The target is a CBS domain-containing protein, whose residues appear without a prefix: MTITLERTETAATVGDLMTCPELQVSDDVMVDMAMDILQSSGVDHLLVRDDDGRCAGLLTRLHLAPFQARSWYTERTPVRDIVLDRAPFATADMPADAAAAAMRARGLDVWPVVDHDGHAIGLLSF

The starting antibody Fv has heavy (H:) and light (L:) chains, each numbered sequentially: VH: QVQLVQSGAEVKKPGASVKVSCKAFGYTLTSDLIHWVRQAPGQGLEWVGWIFPKVGKTNYAQKFQGRVTMTRDTSISTAYMELSRLRSDDTAVYYCARKEITSTYFDIWGQGTMVTVSS VL: DIQMTQSPSSVSASVGDRVTIACRASESIESYLNWYQQRPGKAPQLLIYAASRLQSGVPSRFSGSGSGTDFTLTINSLQPEDFATYYCQQSYSYPRTFGGGTKLEIK

Predicted starting complex, target first:
Amino acid sequence: MTITLERTETAATVGDLMTCPELQVSDDVMVDMAMDILQSSGVDHLLVRDDDGRCAGLLTRLHLAPFQARSWYTERTPVRDIVLDRAPFATADMPADAAAAAMRARGLDVWPVVDHDGHAIGLLSF
Amino acid sequence: QVQLVQSGAEVKKPGASVKVSCKAFGYTLTSDLIHWVRQAPGQGLEWVGWIFPKVGKTNYAQKFQGRVTMTRDTSISTAYMELSRLRSDDTAVYYCARKEITSTYFDIWGQGTMVTVSS
Amino acid sequence: DIQMTQSPSSVSASVGDRVTIACRASESIESYLNWYQQRPGKAPQLLIYAASRLQSGVPSRFSGSGSGTDFTLTINSLQPEDFATYYCQQSYSYPRTFGGGTKLEIK
């Protein structure tokens, strides 16, 4: 690694570092179904979108774990009511350093990246 | 092409049961919900419930709780709805419809199955 | 449960006319409203989702508007193939519920 690479990395944008969102659901999906999707897919997080396809937030296995014993509740509650890590979201042109600071300030491990219409185009993690 | 094809019309007596099938073509019946919606002759649409074929989880409208059972056989890409203790007001066309887990609407509908309940 | 009230129950119109169909929810459903078209003897087909978004392949003469509790479907310049029954449906919660339908008949 050289000084040039380090300067390039510190000048990087969110768009340079983000990954594609693999799993998304509409926000009307019930909590119990979201838990089943996460379990069956083996991934740790689920991106939630509203009926127009705009990002509504993120759900993780850790966030859903406390709900596992509450089957009557989870069968009747849409993820829309419990989604965490709502707006604001990152944008692709945001400097990576600024995004990392914003994530630390909010206690975020993963942060959705949205386009100008609010549609999720990536996920950021460090 | 993506389509849902349902079993043929059925005539039943009150108290009997009916099982309607819904076979998926052109996609894998594992990643979406299959909803069931019925329509009595000359009437509007009424939601019956859904099944998530990947794991077999179901959700039923309260009106049908205890009388409806939704199942699937993923090896033949087929979902089923069984309605028991039939009565004359169960006479309707029964539709299956797909809802992708990323959407809130029904994008693909089966052709419908007429179930007639008469003595 | 969220009740959906649709009006009028029927309307007669001529080719080329503009028709507006109303749908009211018993409580706020934000923009979680779909419109379906049903021809006689056929399954419903999606026209509009999220109150105003046209499904792929739907002609631009169809439009939807509204949010909260009050919604409209508008058909500009009716064509012969538009004579059918139209249903609104809320997608905010379960059970899914439909409006009573609006039958659009040729005058």

All structures and binding effects described here are computed predictions, not experimental findings.

Round 1 makes the replacement H:K54N in CDR-H2, where the lysine only grazes Ser40. Versus the starting design, this variant is probably the stronger binder. H:Asn54 makes no lasting contact with the target, so the contacts do not explain the gain. The variant becomes the current lead.

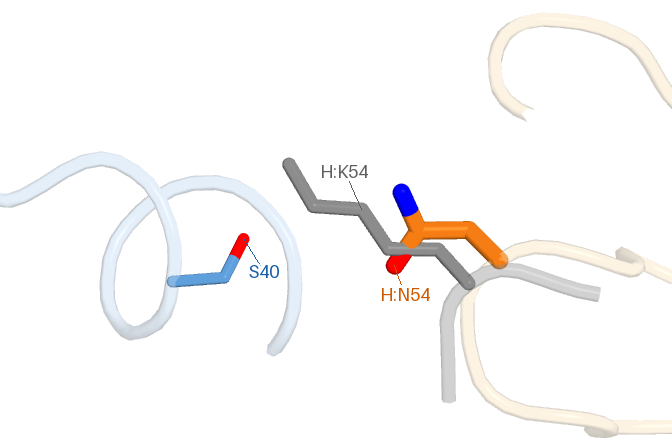
H:K54N near Ser40, with the old side chain in gray, the new one in orange and the target in blue. These views use one predicted model apiece and draw its polar contacts as dashes; some don't hold up in repeat predictions, and the text doesn't count them.

Round 2 examines H:K99H with L:Y92Q. In CDR-H3, H:Lys99 forms a salt bridge with Asp28, while L:Tyr92 in CDR-L3 rests against Arg80 and shares a backbone hydrogen bond with it. Predicted binding is greatly diminished. No reliable bound arrangement emerges, and the pair is dropped. A mostly neutral histidine would likely weaken the salt bridge, and glutamine offers less packing surface, but their effects cannot be separated.

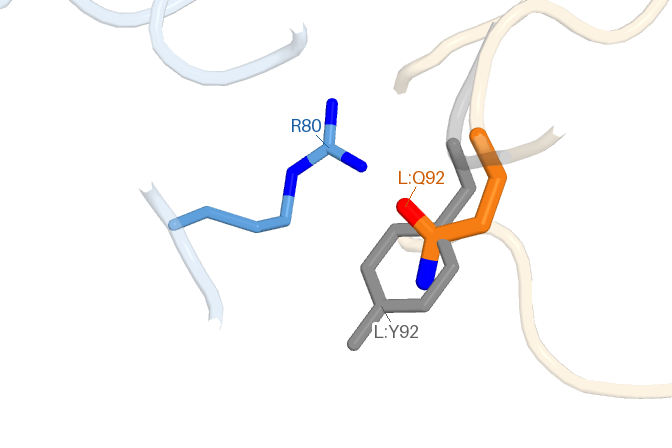
L:Y92Q beside the target's Arg80.

Round 3 tries L:Y32F in CDR-L1. The tyrosine lies against Asp27 and Asp51, with a hydrogen bond to the first and a backbone hydrogen bond to the second. The computed verdict is far poorer binding than the current lead's. The variant cannot be placed confidently on the target. Phenylalanine lacks only the hydroxyl, which suggests that the bond to Asp27 matters.

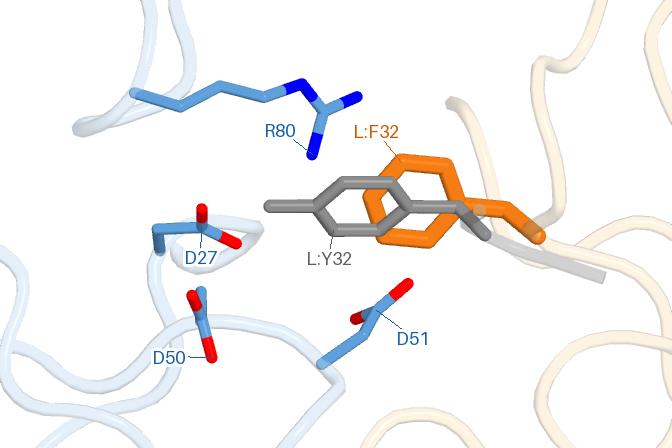
L:Y32F among Asp27, Asp50, Asp51 and Arg80.

Round 4 changes the binder by H:F52Y and H:K99Q. H:Phe52 in CDR-H2 touches Met33, and H:Lys99 pairs with Asp28. What follows is a severe impairment of modelled binding. The geometry of the complex is uncertain, and neither replacement is kept. Losing the charge beside Asp28 could be responsible, as could adding a hydroxyl at a hydrophobic contact.

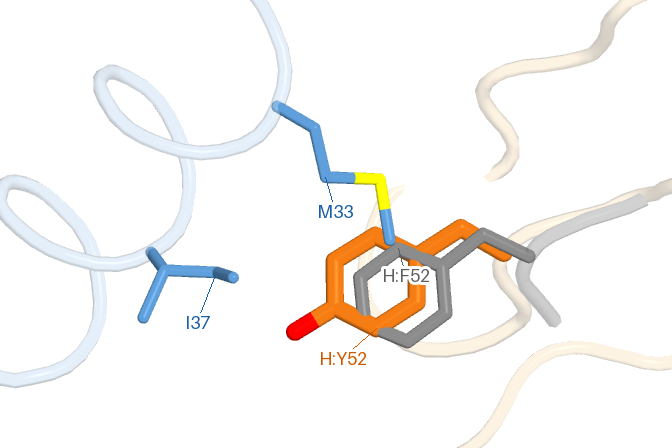
H:F52Y with Met33 and Ile37.

Round 5 introduces H:V55L in CDR-H2, where valine scarcely reaches Asp36. With leucine in place, predicted affinity rises. H:Leu55 packs against Asp36 and Ile37, and both H:Lys57 and H:Ile101 gain contact with Met33. The longer aliphatic side chain seems to improve the fit against this target helix, and it joins H:Asn54 in the current lead.

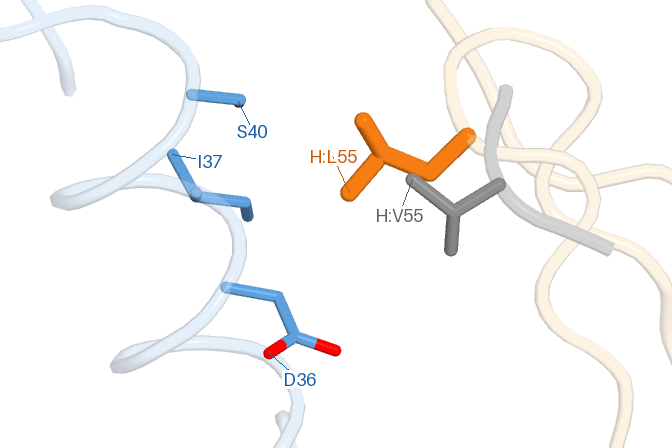
H:V55L alongside Asp36, Ile37 and Ser40.

Round 6 tests L:R96S in CDR-L3, whose arginine also forms a salt bridge with Asp28. Versus the current lead, the variant is probably a much weaker binder. Its position on the target is unresolved. Serine is short and neutral, so a likely cause is that Asp28 loses a positive partner.

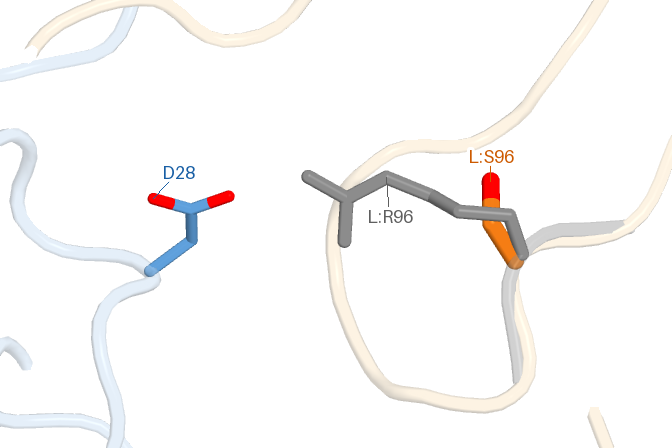
L:R96S near Asp28, with the variant laid onto the earlier design's pose.

Round 7 examines H:W50Y in CDR-H2, where tryptophan leans on Met33. Binding is predicted to be sharply diminished. The antibody sits differently, with H:Tyr50 touching Ser40 and hydrogen bonding to its backbone. The broad indole ring may be needed to support the original arrangement, and a new hydrogen bond elsewhere need not make up for it.

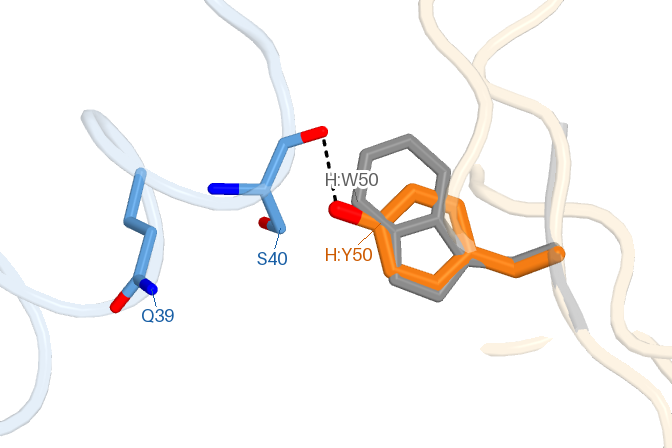
H:W50Y near Gln39 and Ser40, with the old binder laid onto the new pose.

Round 8 tries H:L33S in CDR-H1, at a leucine that also contacts the target's Met33. The bottom line is much poorer predicted binding. No dependable model of the complex results. A small polar serine presumably leaves a gap in the hydrophobic group around the methionine.

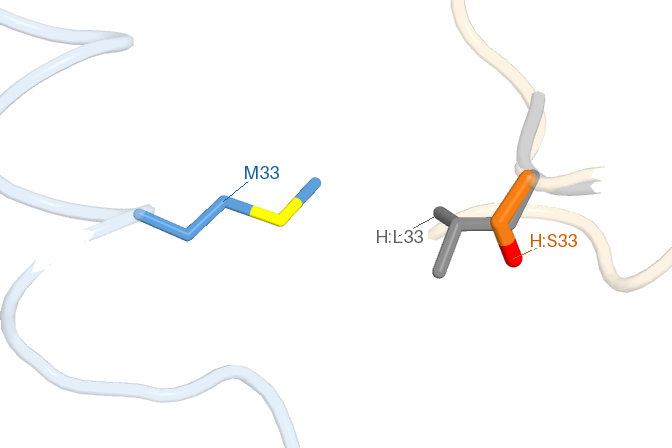
H:L33S near Met33, with the variant overlaid on the earlier design's pose.

Round 9 changes the binder by H:K99E. In the current lead, this lysine hydrogen bonds to Ser26 as well as pairing with Asp28. The expected consequence is a large impairment of binding. The variant has no well-defined placement, plausibly because glutamate repels Asp28. The earlier histidine and glutamine variants also fit a need for positive charge here, although each carries a second replacement.

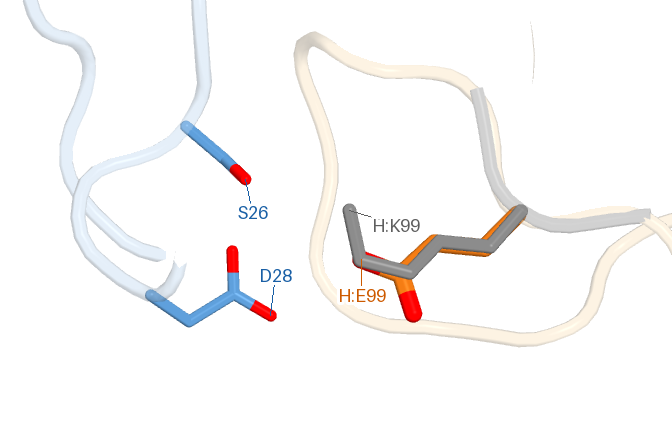
H:K99E near Ser26 and Asp28, with the variant laid onto the earlier design's pose.

Round 10 introduces H:K57N in CDR-H2. The lysine forms salt bridges with Asp32 and Asp36 and lies along Asp32 and Met33. With asparagine there, computed affinity falls steeply. H:Asn57 only brushes Met33 and Asp36, and L:Ala50 loses its contact with Asp52. Asparagine appears to lack both the reach and the charge that this acidic stretch of helix calls for.

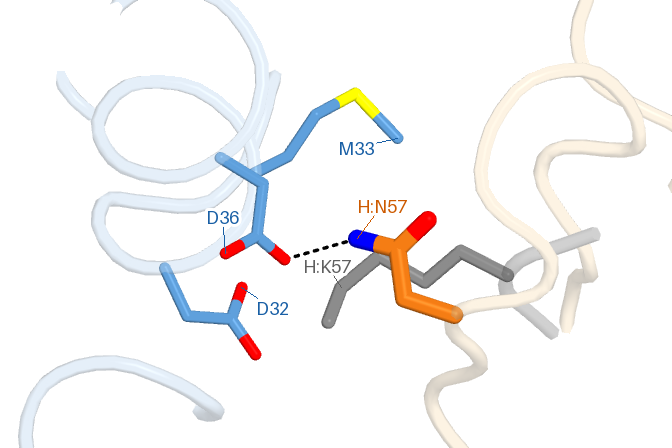
H:K57N with Asp32, Met33 and Asp36.

Round 11 tests H:F52V, at the ring that contacts Met33 and Ile37 in the current lead. By comparison, the variant is probably the weaker binder by far. It settles into no trustworthy arrangement. Valine is still hydrophobic, so the size or flat shape of phenylalanine is likely what counts.

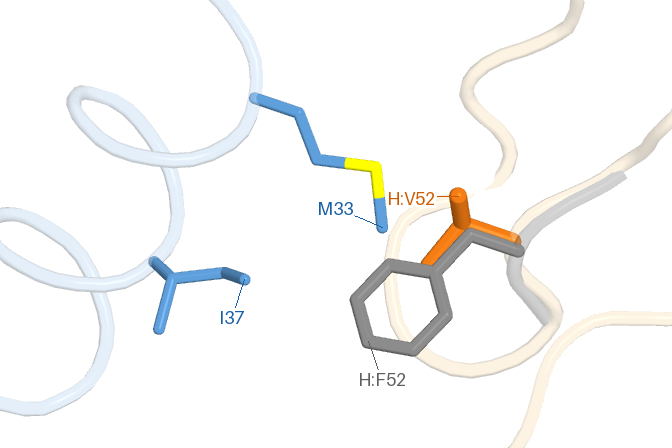
H:F52V near Met33 and Ile37, with the variant overlaid on the earlier design's pose.

Round 12 examines L:Y49F, at a framework tyrosine in glancing contact with Asp51 and Asp52. Modelled binding is essentially unaffected. Phenylalanine skims the same residues, and the current lead keeps its tyrosine. Unlike the hydroxyl of L:Tyr32, this one makes no hydrogen bond to the target, which may be why it is dispensable.

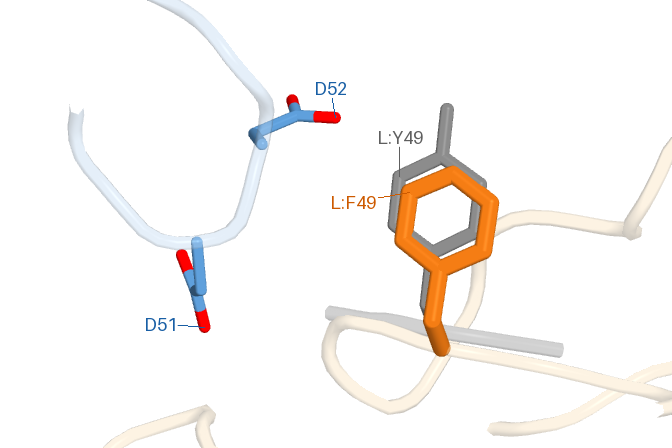
L:Y49F beside Asp51 and Asp52.

Round 13 combines H:L55Y with L:Y94F. H:Leu55 sits against Asp36 and Ile37, and L:Tyr94 in CDR-L3 against Met30. The predicted result is far poorer binding. H:Tyr55 keeps Asp36 but loses Ile37, while L:Phe94 still touches Met30. A bulky ring may suit the helix less well than leucine, but the missing light-chain hydroxyl cannot be ruled out as a cause. Both replacements are dropped.

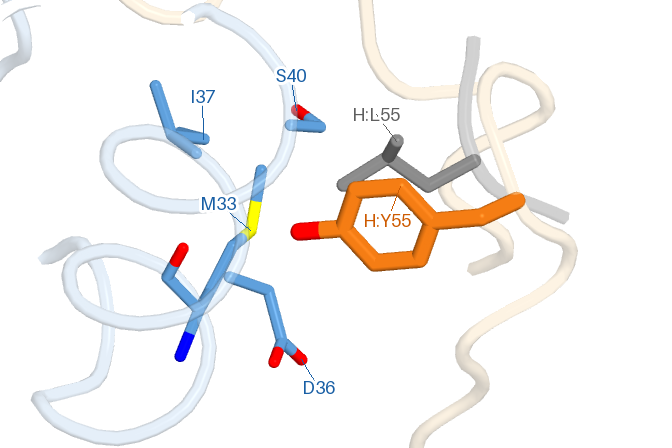
H:L55Y among Met33, Asp36, Ile37 and Ser40.

Round 14 changes the binder by H:S103T and L:R53K. H:Ser103 in CDR-H3 has a backbone hydrogen bond with Ser26. L:Arg53 in CDR-L2 packs and forms a salt bridge with Asp52, but also lies near the target's positively charged Arg54. What follows is an enhancement of predicted binding. Both new residues preserve the bonds of the old ones, and the close approach of like charges disappears, although H:Ile101 loses contact with Met33 and L:Ala50 with Asp52. Reduced repulsion may help, as may the stiffer, branched threonine, but neither is tested alone. Both enter the current lead.

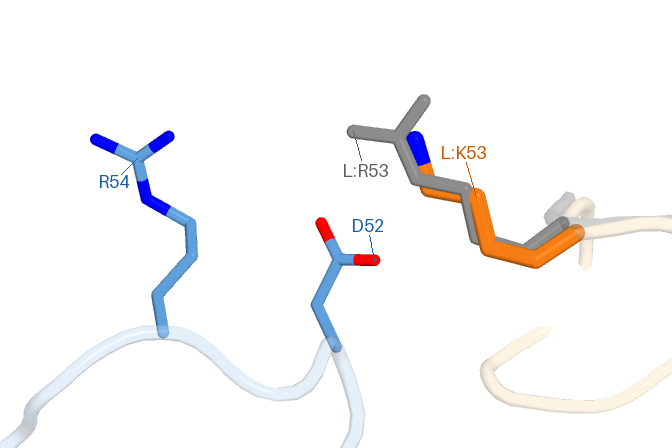
L:R53K with the target's Asp52 and Arg54.

Round 15 introduces H:T103E, at the threonine that has a backbone hydrogen bond with Ser26. With glutamate in place, expected affinity falls. H:Glu103 keeps that bond and adds a salt bridge with Arg49, so the contacts do not account for the loss. Extra negative charge may be costly near such an acidic surface, and threonine stays.

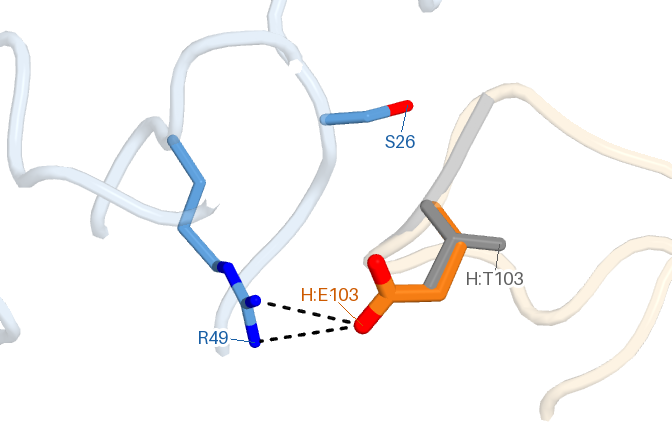
H:T103E near Ser26 and Arg49.

The best design overall carries H:K54N, H:V55L, H:S103T and L:R53K. It is predicted to bind far better than the starting design, with moderate confidence in the modelled interface.

Its sequence is: VH: QVQLVQSGAEVKKPGASVKVSCKAFGYTLTSDLIHWVRQAPGQGLEWVGWIFPNLGKTNYAQKFQGRVTMTRDTSISTAYMELSRLRSDDTAVYYCARKEITTTYFDIWGQGTMVTVSS VL: DIQMTQSPSSVSASVGDRVTIACRASESIESYLNWYQQRPGKAPQLLIYAASKLQSGVPSRFSGSGSGTDFTLTINSLQPEDFATYYCQQSYSYPRTFGGGTKLEIK

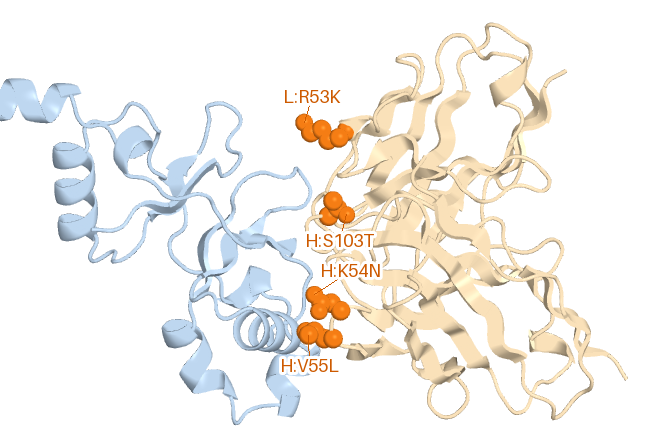
The whole final complex, with the target in pale blue, the binder in pale orange and the side chains that differ from the start as orange spheres.

Against this target, the predictions favor positive side chains facing the aspartates: H:Lys99 and L:Arg96 at Asp28, H:Lys57 at Asp32 and Asp36, and L:Lys53 at Asp52, the last supported only together with H:Thr103. They also favor large hydrophobic residues around Met33 and Ile37, namely H:Leu33, H:Trp50 and H:Phe52, with H:Leu55 against the same helix. L:Tyr32 is best left with its hydroxyl for Asp27, while H:Ile101 and H:Thr103 hold Ser26 through backbone hydrogen bonds. At the edge of the site, H:Asn54 is preferred to lysine. The predictions argue against removing or reversing the charges that face Asp28, Asp32 and Asp36, shrinking the side chains around Met33, and placing glutamate at H:103, even though it gains a salt bridge.